# Side-chain changes in a minibinder against DNA-binding protein HU

The target is DNA-binding protein HU from Alphaproteobacteria.

Target sequence: MNKQELIATVADTSGLVKADAVKAVEAVFDAIEASLKKGDEVRLVGFGTFSISKRKASTGRNPRTGEPMTIKASTQPKFKAGKGLKDAVN

Starting binder sequence: SLAEKRRKARPLMIFLLAIAIQFAKNDPGVSPEIIRGLERQLRNAQRGRPDYDEIVRELRRAARSATGPLRKGIEGILMIARAIARKMRELS

The predicted pose of the binder on its target:
Amino acid sequence: MNKQELIATVADTSGLVKADAVKAVEAVFDAIEASLKKGDEVRLVGFGTFSISKRKASTGRNPRTGEPMTIKASTQPKFKAGKGLKDAVN
Amino acid sequence: SLAEKRRKARPLMIFLLAIAIQFAKNDPGVSPEIIRGLERQLRNAQRGRPDYDEIVRELRRAARSATGPLRKGIEGILMIARAIARKMRELS
Repeated sequence: MNKQELIATVADTSGLVKADAVKAVEAVFDAIEASLKKGDEVRLVGFGTFSISKRKASTGRNPRTGEPMTIKASTQPKFKAGKGLKDAVN
Repeated sequence: SLAEKRRKARPLMIFLLAIAIQFAKNDPGVSPEIIRGLERQLRNAQRGRPDYDEIVRELRRAARSATGPLRKGIEGILMIARAIARKMRELS
């Protein structure tokens, strides 16, 4: 299922016209993004937790050549499934 | 079908309430009283007894109280919840 199919499912279940379902679903995703940009987690009970991980700049080795290389600092979004979701898929 | 839509509405609302509660908890404008109201509605829905009109009322209170960037997320959830509540009244 992709994002457009999710939006269609929300529209069908709720009775919203498609354009309004797009707006509502987009607002939810934008709010999650905004929370992560602030460094806050988004914990969805029974589902999982969205968070960020910051990787500091460091020096590593090119696994192909063995030569030193710089690993740039980055901010990485993460998702950790909660028990309820893990149990549901098993 | 209409029966299928009724069956799908409760799990969708449970998911949306969980999200709305998290948004509300991270917004300085939403009081603990409003958050407790939303949590009560989540428990009711989980127990198979959603009151969709009350869910809409509590979500509206949260949206009106929110002051930060998560307000739009609460408003999006409210839009979906209002549509579900209307559909459930029509199916009654």

All structures and all gains or losses in binding described here are computed predictions, untested by experiment.

## 1. Phe23Leu

Phe23 lies in the binder's first helix. Its contacts are unknown, because the starting design cannot be placed reliably on HU.

The leucine design is a better predicted binder and becomes the incumbent, the design on which further changes are made. It takes up a defined position, with Leu23 against target Ala31. A branched aliphatic side chain probably fits this helix surface more easily than a broad, rigid ring.

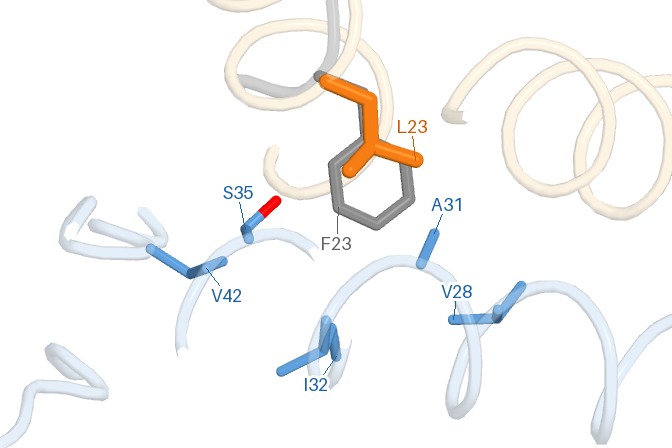
Phe23Leu, with the old side chain in gray, the new one in orange, and target Val28, Ala31, Ile32, Ser35 and Val42 in blue. Here and below, any dashes link polar atoms that lie close in one sampled model; the discussion ignores those that don't recur across predictions.

## 2. Met79Lys

Met79, in the binder's fourth helix, rests against target Leu16 and Asp20. The calculation disfavors lysine here, so methionine stays.

The complex loses its defined arrangement. Lysine could in principle pair with Asp20, but putting a charge beside the nonpolar Leu16 may cost more than that pairing returns.

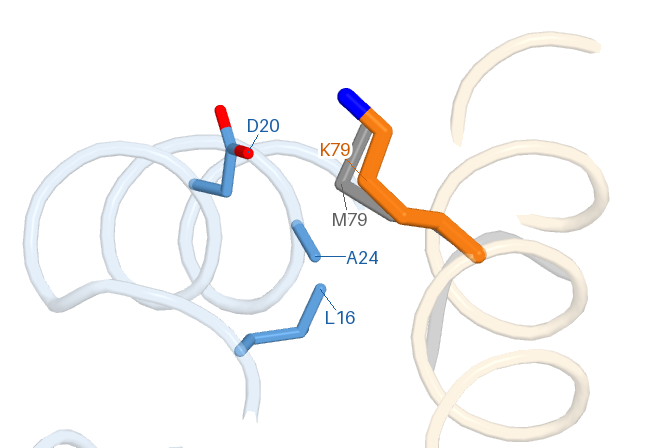
Met79Lys beside target Leu16, Asp20 and Ala24.

## 3. Lys8Phe

Lys8, early in the binder's first helix, only grazes target Thr13. With phenylalanine in its place, the design underperforms in silico and is set aside.

No dependable binding geometry emerges. So light a contact does not explain the loss, although a largely exposed position may suit a charged side chain better than an oily ring.

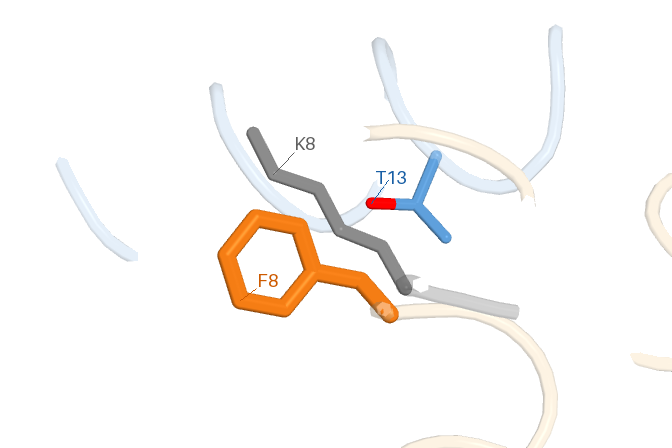
Lys8Phe near target Thr13.

## 4. Met79Asn

This change puts asparagine where binder Met79 meets target Leu16 and Asp20. The result is a poorer predicted binder, and the incumbent stands.

The binder's placement becomes uncertain. Both a long, charged replacement and a short, neutral polar one fall behind, which suggests that methionine's nonpolar contact with Leu16 is what matters.

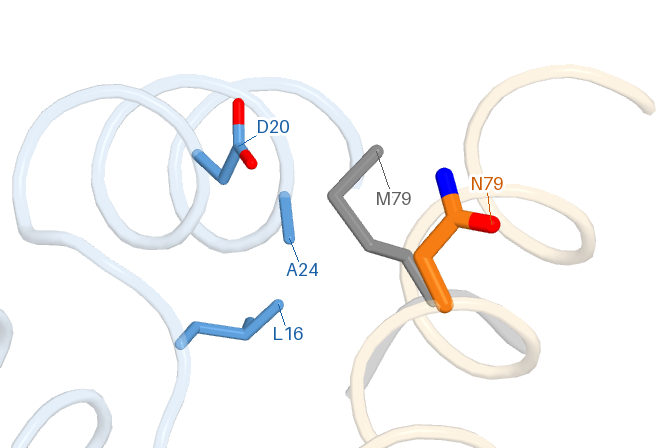
Met79Asn with target Leu16, Asp20 and Ala24.

## 5. Leu23His

Binder Leu23 sits against target Ala31 and here becomes histidine. The calculation strongly disfavors the change, so leucine is retained.

As with the original phenylalanine, the binder has no well-defined position on HU. The site seems to prefer an aliphatic side chain to either ring, and histidine may carry the added cost of burying polar nitrogens.

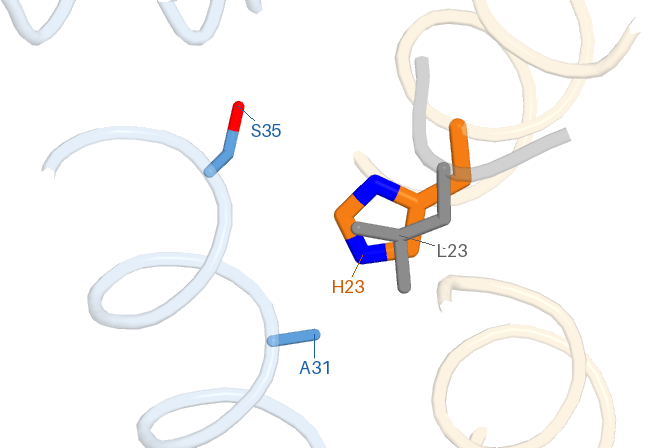
Leu23His next to target Ala31 and Ser35.

## 6. Ile34Thr

Ile34, in the binder's second helix, makes no consistent contact with HU. Threonine performs about equally in silico, and the incumbent keeps isoleucine.

Thr34 does not engage the target either. The position is probably far enough from the interface for a smaller, more polar side chain to make little difference.

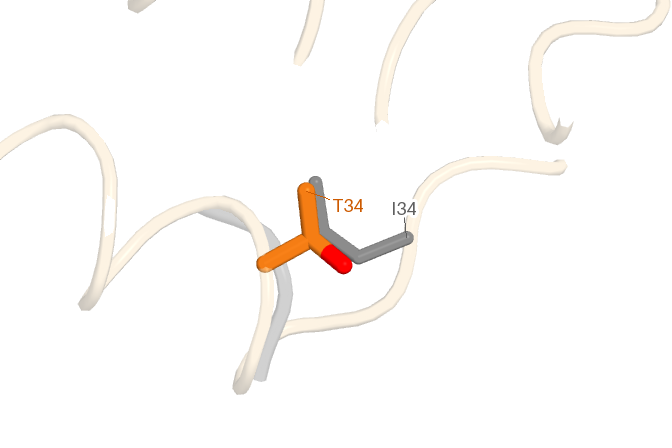
Ile34Thr, with no target residue close enough to draw.

## 7. Ile19Phe

From the binder's first helix, Ile19 nestles against target Val28 and Leu44, bridging a helix and a strand. The phenylalanine design is disfavored by the calculation and is dropped.

It cannot be placed with confidence. Both side chains are hydrophobic, so the likely problem is shape: the ring may be too bulky for the space that isoleucine fills.

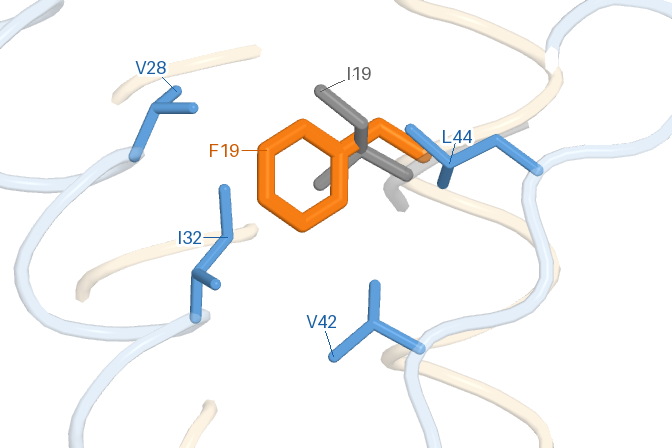
Ile19Phe among target Val28, Ile32, Val42 and Leu44.

## 8. Lys87Arg

Lys87, late in the binder's fourth helix, hydrogen-bonds to the backbone of target Asp12 and leans on Ser14. Arginine leaves predicted binding essentially unchanged, and lysine stays.

Arg87 keeps those contacts and adds a hydrogen bond to the backbone of target Thr13. Either long, positive side chain seems to serve, perhaps because an extra bond near solvent mostly replaces one made with water.

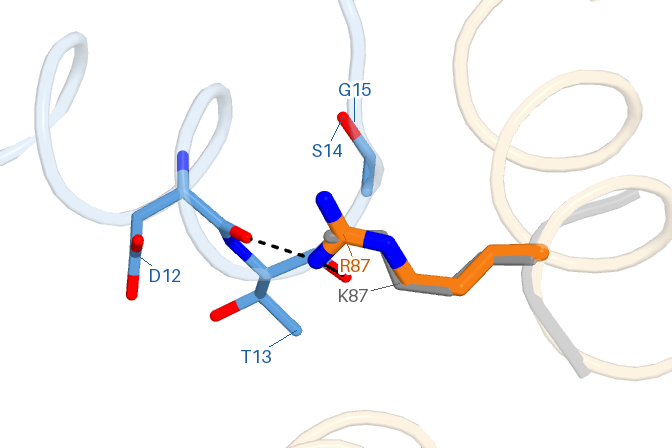
Lys87Arg alongside target Asp12, Thr13, Ser14 and Gly15.

## 9. Pro69Ala

Pro69 sits early in the binder's fourth helix, without any persistent target contact. The alanine design outperforms the incumbent in silico and replaces it.

Ala69 only brushes target Asp30, Ala31 and Ala34, but contacts shift elsewhere. Binder Leu12 gains target Val10, and binder Asn26 gains hydrogen bonds to target Ser35 and the Glu41 backbone. Meanwhile, binder Phe15 and Ile80 lose their packing against target Phe47 and Leu16, respectively. Removing the proline ring may let the whole binder settle differently, so the benefit need not be local.

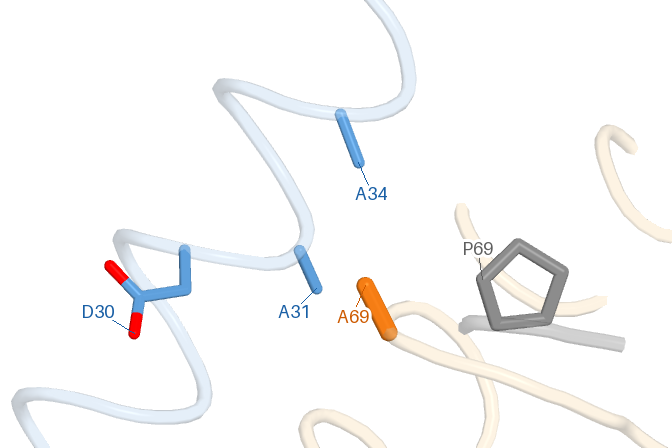
Pro69Ala facing target Asp30, Ala31 and Ala34.

## 10. Gly76Ile

Gly76, midway along the binder's fourth helix, lightly touches target Ala24. Isoleucine makes a far poorer predicted binder and is not carried forward.

The modelled complex is no longer well defined. Glycine has no side chain and lets helices approach closely, so a bulky, branched residue here probably holds them apart.

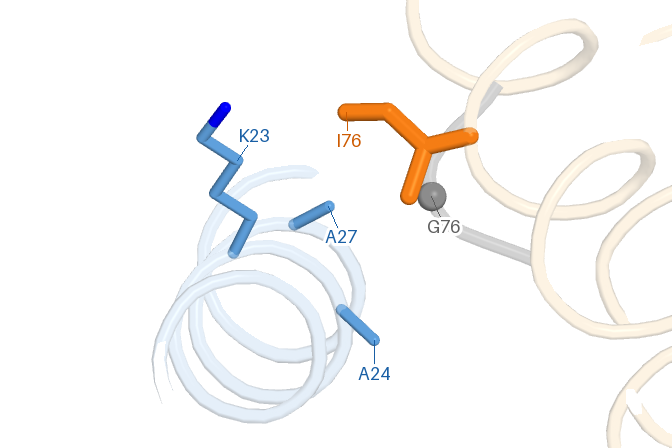
Gly76Ile opposite target Lys23, Ala24 and Ala27.

## 11. Ile80Val

Ile80, in the binder's fourth helix, contacts target Val10 and Ala24. The calculation rates valine about level with it, leaving the incumbent in place.

The shorter Val80 keeps Val10 but loses Ala24, while binder Phe15 regains target Phe47. These small shifts in packing may offset each other.

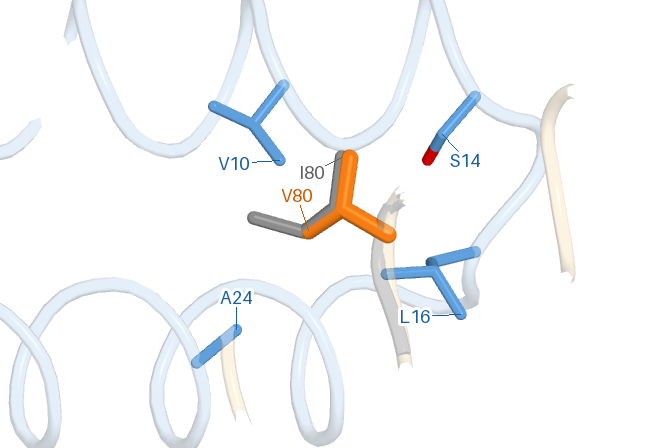
Ile80Val with target Val10, Ser14, Leu16 and Ala24.

## 12. Gly73Ala

Gly73, also in the binder's fourth helix, skims target Ala27, Val28 and Ala31. The alanine design underperforms by a wide margin in silico, so glycine remains.

No reliable placement is found. Alanine normally stabilizes a helix better than glycine does, which points to crowding as the cause: even a methyl group seems too much for this gap.

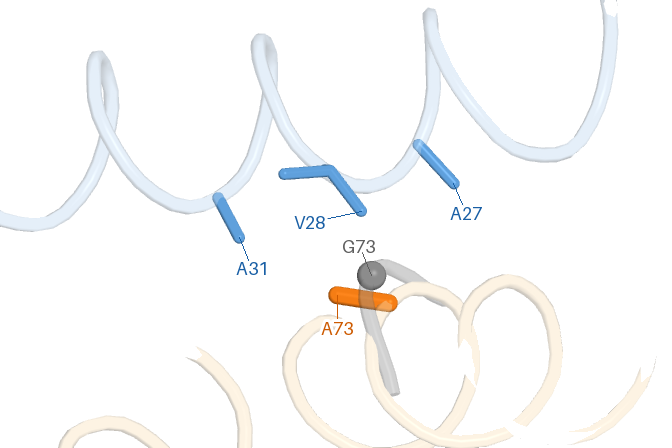
Gly73Ala against target Ala27, Val28 and Ala31.

## 13. Gly76Ala

Here alanine replaces binder Gly76, which lies just within reach of target Ala24. The change is heavily disfavored by the calculation and is discarded.

The binder again lacks a settled position. Since alanine shares isoleucine's fate at this site, the likely requirement is to have no side chain at all.

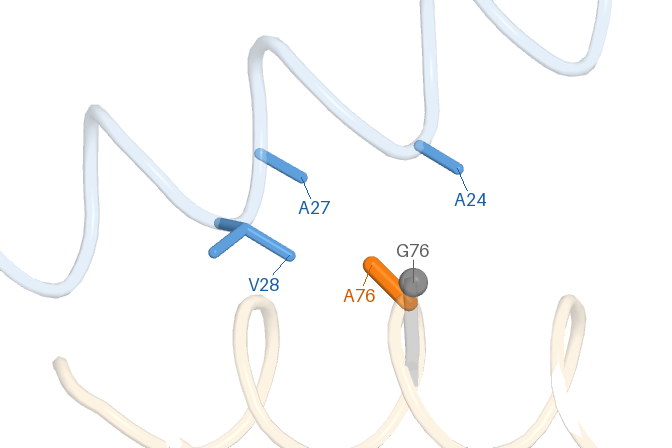
Gly76Ala near target Ala24, Ala27 and Val28.

## 14. Asn26His

Asn26, late in the binder's first helix, hydrogen-bonds to target Ser35 and the Glu41 backbone. It also makes a backbone hydrogen bond with target Lys38 and rests on Asp40. Histidine gives a poorer predicted binder, and asparagine is kept.

His26 retains the Lys38 and Asp40 contacts but loses the bonds to Ser35 and Glu41. Binder Phe15, Met79 and Ile80 gain packing on target Phe47, Ala24 and Leu16, respectively, apparently without making up the difference. Asparagine's compact amide probably offers a hydrogen-bonding geometry that the ring cannot copy.

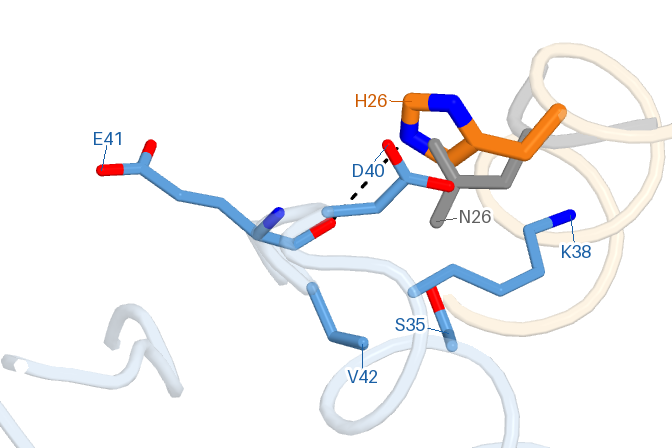
Asn26His beside target Ser35, Lys38, Asp40, Glu41 and Val42.

## 15. Ile77Met

Ile77, in the binder's fourth helix, presses against target Val28. Methionine underperforms in silico, so the incumbent is unchanged.

Met77 makes only glancing contact with Val28, and binder Asn26 loses its hydrogen bonds with target Ser35 and Lys38. The stiffer, branched isoleucine may brace the interface in a way that also supports distant polar contacts.

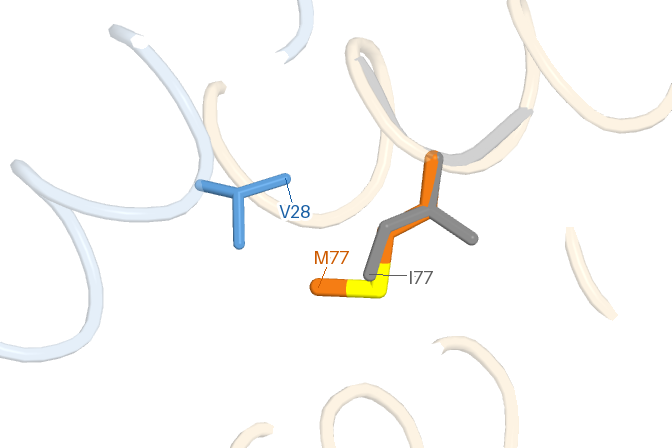
Ile77Met next to target Val28.

## 16. Leu12Trp

Leu12, in the binder's first helix, lies against target Val10 and Thr13. The calculation disfavors tryptophan, and leucine stays.

Trp12 holds Thr13 but loses Val10, and binder Lys5 loses its hydrogen bond to the backbone of target Asp12. In exchange, binder Phe15 reaches target Phe47, binder Ile80 reaches target Leu16, and binder Lys87 bonds to the target's Thr13 backbone. The large indole probably fits less well than leucine, and contacts gained elsewhere do not guarantee a better prediction.

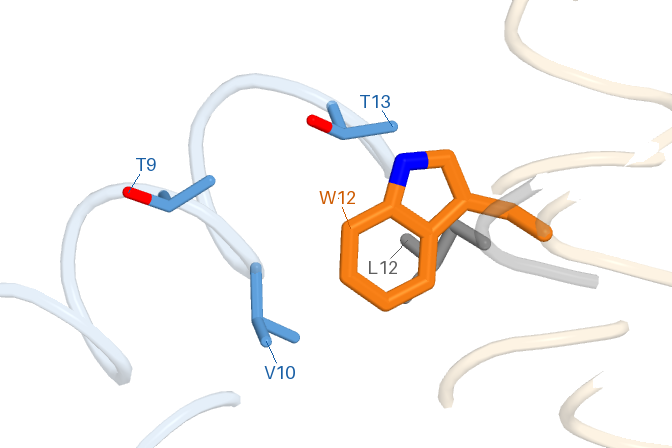
Leu12Trp with target Thr9, Val10 and Thr13.

## 17. Phe15Met

In the incumbent, Phe15 of the first helix makes only marginal contact with target Leu44. The methionine design is favored by the calculation and becomes the incumbent.

Met15 packs against target Phe47, and binder Ile80 regains target Leu16, although binder Lys5 loses its bond to the target's Asp12 backbone. A flexible nonpolar chain plausibly adapts to this patch of the target's strands better than a rigid ring.

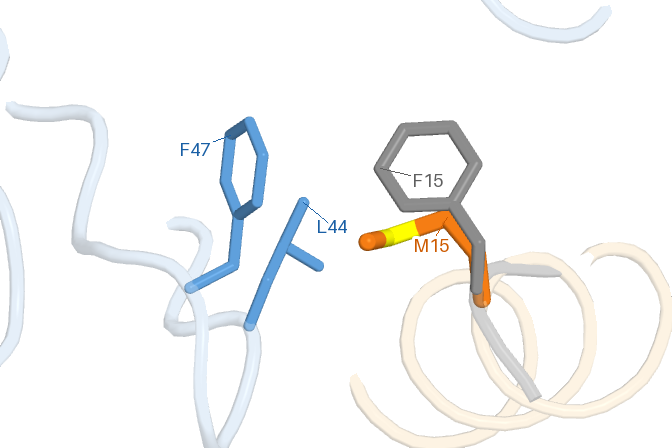
Phe15Met beside target Leu44 and Phe47.

## 18. Pro11Lys

Pro11 lies within the binder's first helix and has no lasting contact with HU. Lysine yields a better predicted binder, and the change is carried forward.

Lys11 also stays clear of the target, and binder Ile80 loses its contact with target Leu16, so the contacts do not explain the gain. One possibility is a more regular helix, since lysine supplies the backbone NH that proline lacks.

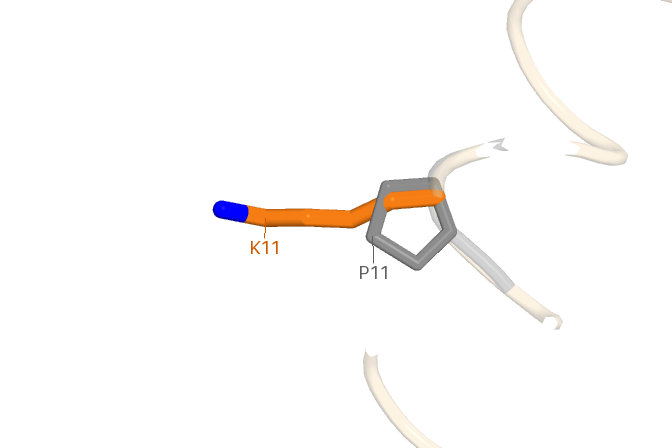
Pro11Lys, with no target residue near enough to show.

## 19. Gly73Met

Methionine takes the place of binder Gly73, which faintly contacts target Ala27, Val28 and Ala31. The design is a much poorer predicted binder, and the incumbent holds.

Its position on HU is unresolved. As with alanine, a side chain here probably blocks the close approach of the helices, and methionine's flexibility appears to offer no way around that.

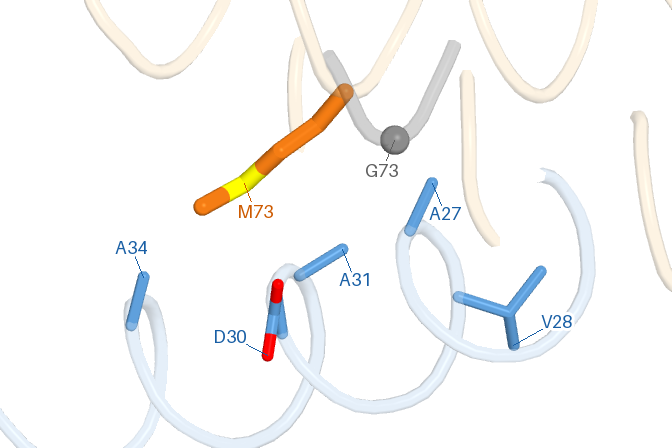
Gly73Met facing target Ala27, Val28, Asp30, Ala31 and Ala34.

## The resulting design and what HU asks of a binder

The best design overall carries Pro11Lys + Phe15Met + Phe23Leu + Pro69Ala. It far outperforms the starting design in silico and has a confidently predicted interface.

Final binder sequence: SLAEKRRKARKLMIMLLAIAIQLAKNDPGVSPEIIRGLERQLRNAQRGRPDYDEIVRELRRAARSATGALRKGIEGILMIARAIARKMRELS

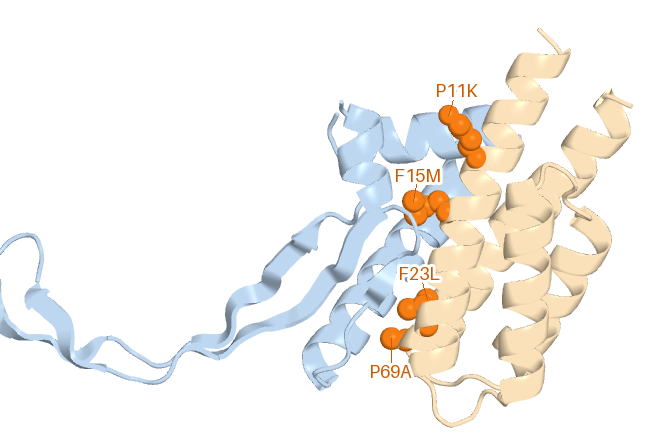
The whole final complex, with the target in pale blue, the binder in pale orange, and side chains that differ from the start as orange spheres.

The predictions favor a mostly nonpolar face built from the binder's first and fourth helices. On the first, Leu12 meets target Thr13, Met15 covers target Leu44 and Phe47, Ile19 bridges target Val28 and Leu44, and Leu23 sits on target Ala31. Medium-sized, nonaromatic side chains do better than the rings tried at each of these positions.

On the fourth helix, the calculation prefers isoleucine at 77, against target Val28, and methionine at 79, against target Leu16 and Asp20. Position 80, by target Val10, accepts isoleucine or valine. Binder Leu70, Ala83 and Ile84 complete the face but are not varied. Positions 73 and 76 appear to need glycine, as every replacement tried is strongly disfavored.

Polar contacts complement this packing. The predictions favor asparagine at binder position 26, bonding to target Ser35 and the Glu41 backbone, and accept lysine or arginine at 87, by the backbone of target Asp12 and Thr13. Binder Gln22, also not varied, lies against target Val42 and Arg43 and bonds to the latter's backbone.

The predictions argue against proline at binder positions 11 and 69, phenylalanine at 8, polar replacements at 23 and 79, and bulky rings where a leaner side chain already fits. Above all, they favor leaving the space at Gly73 and Gly76 open for the target's helix.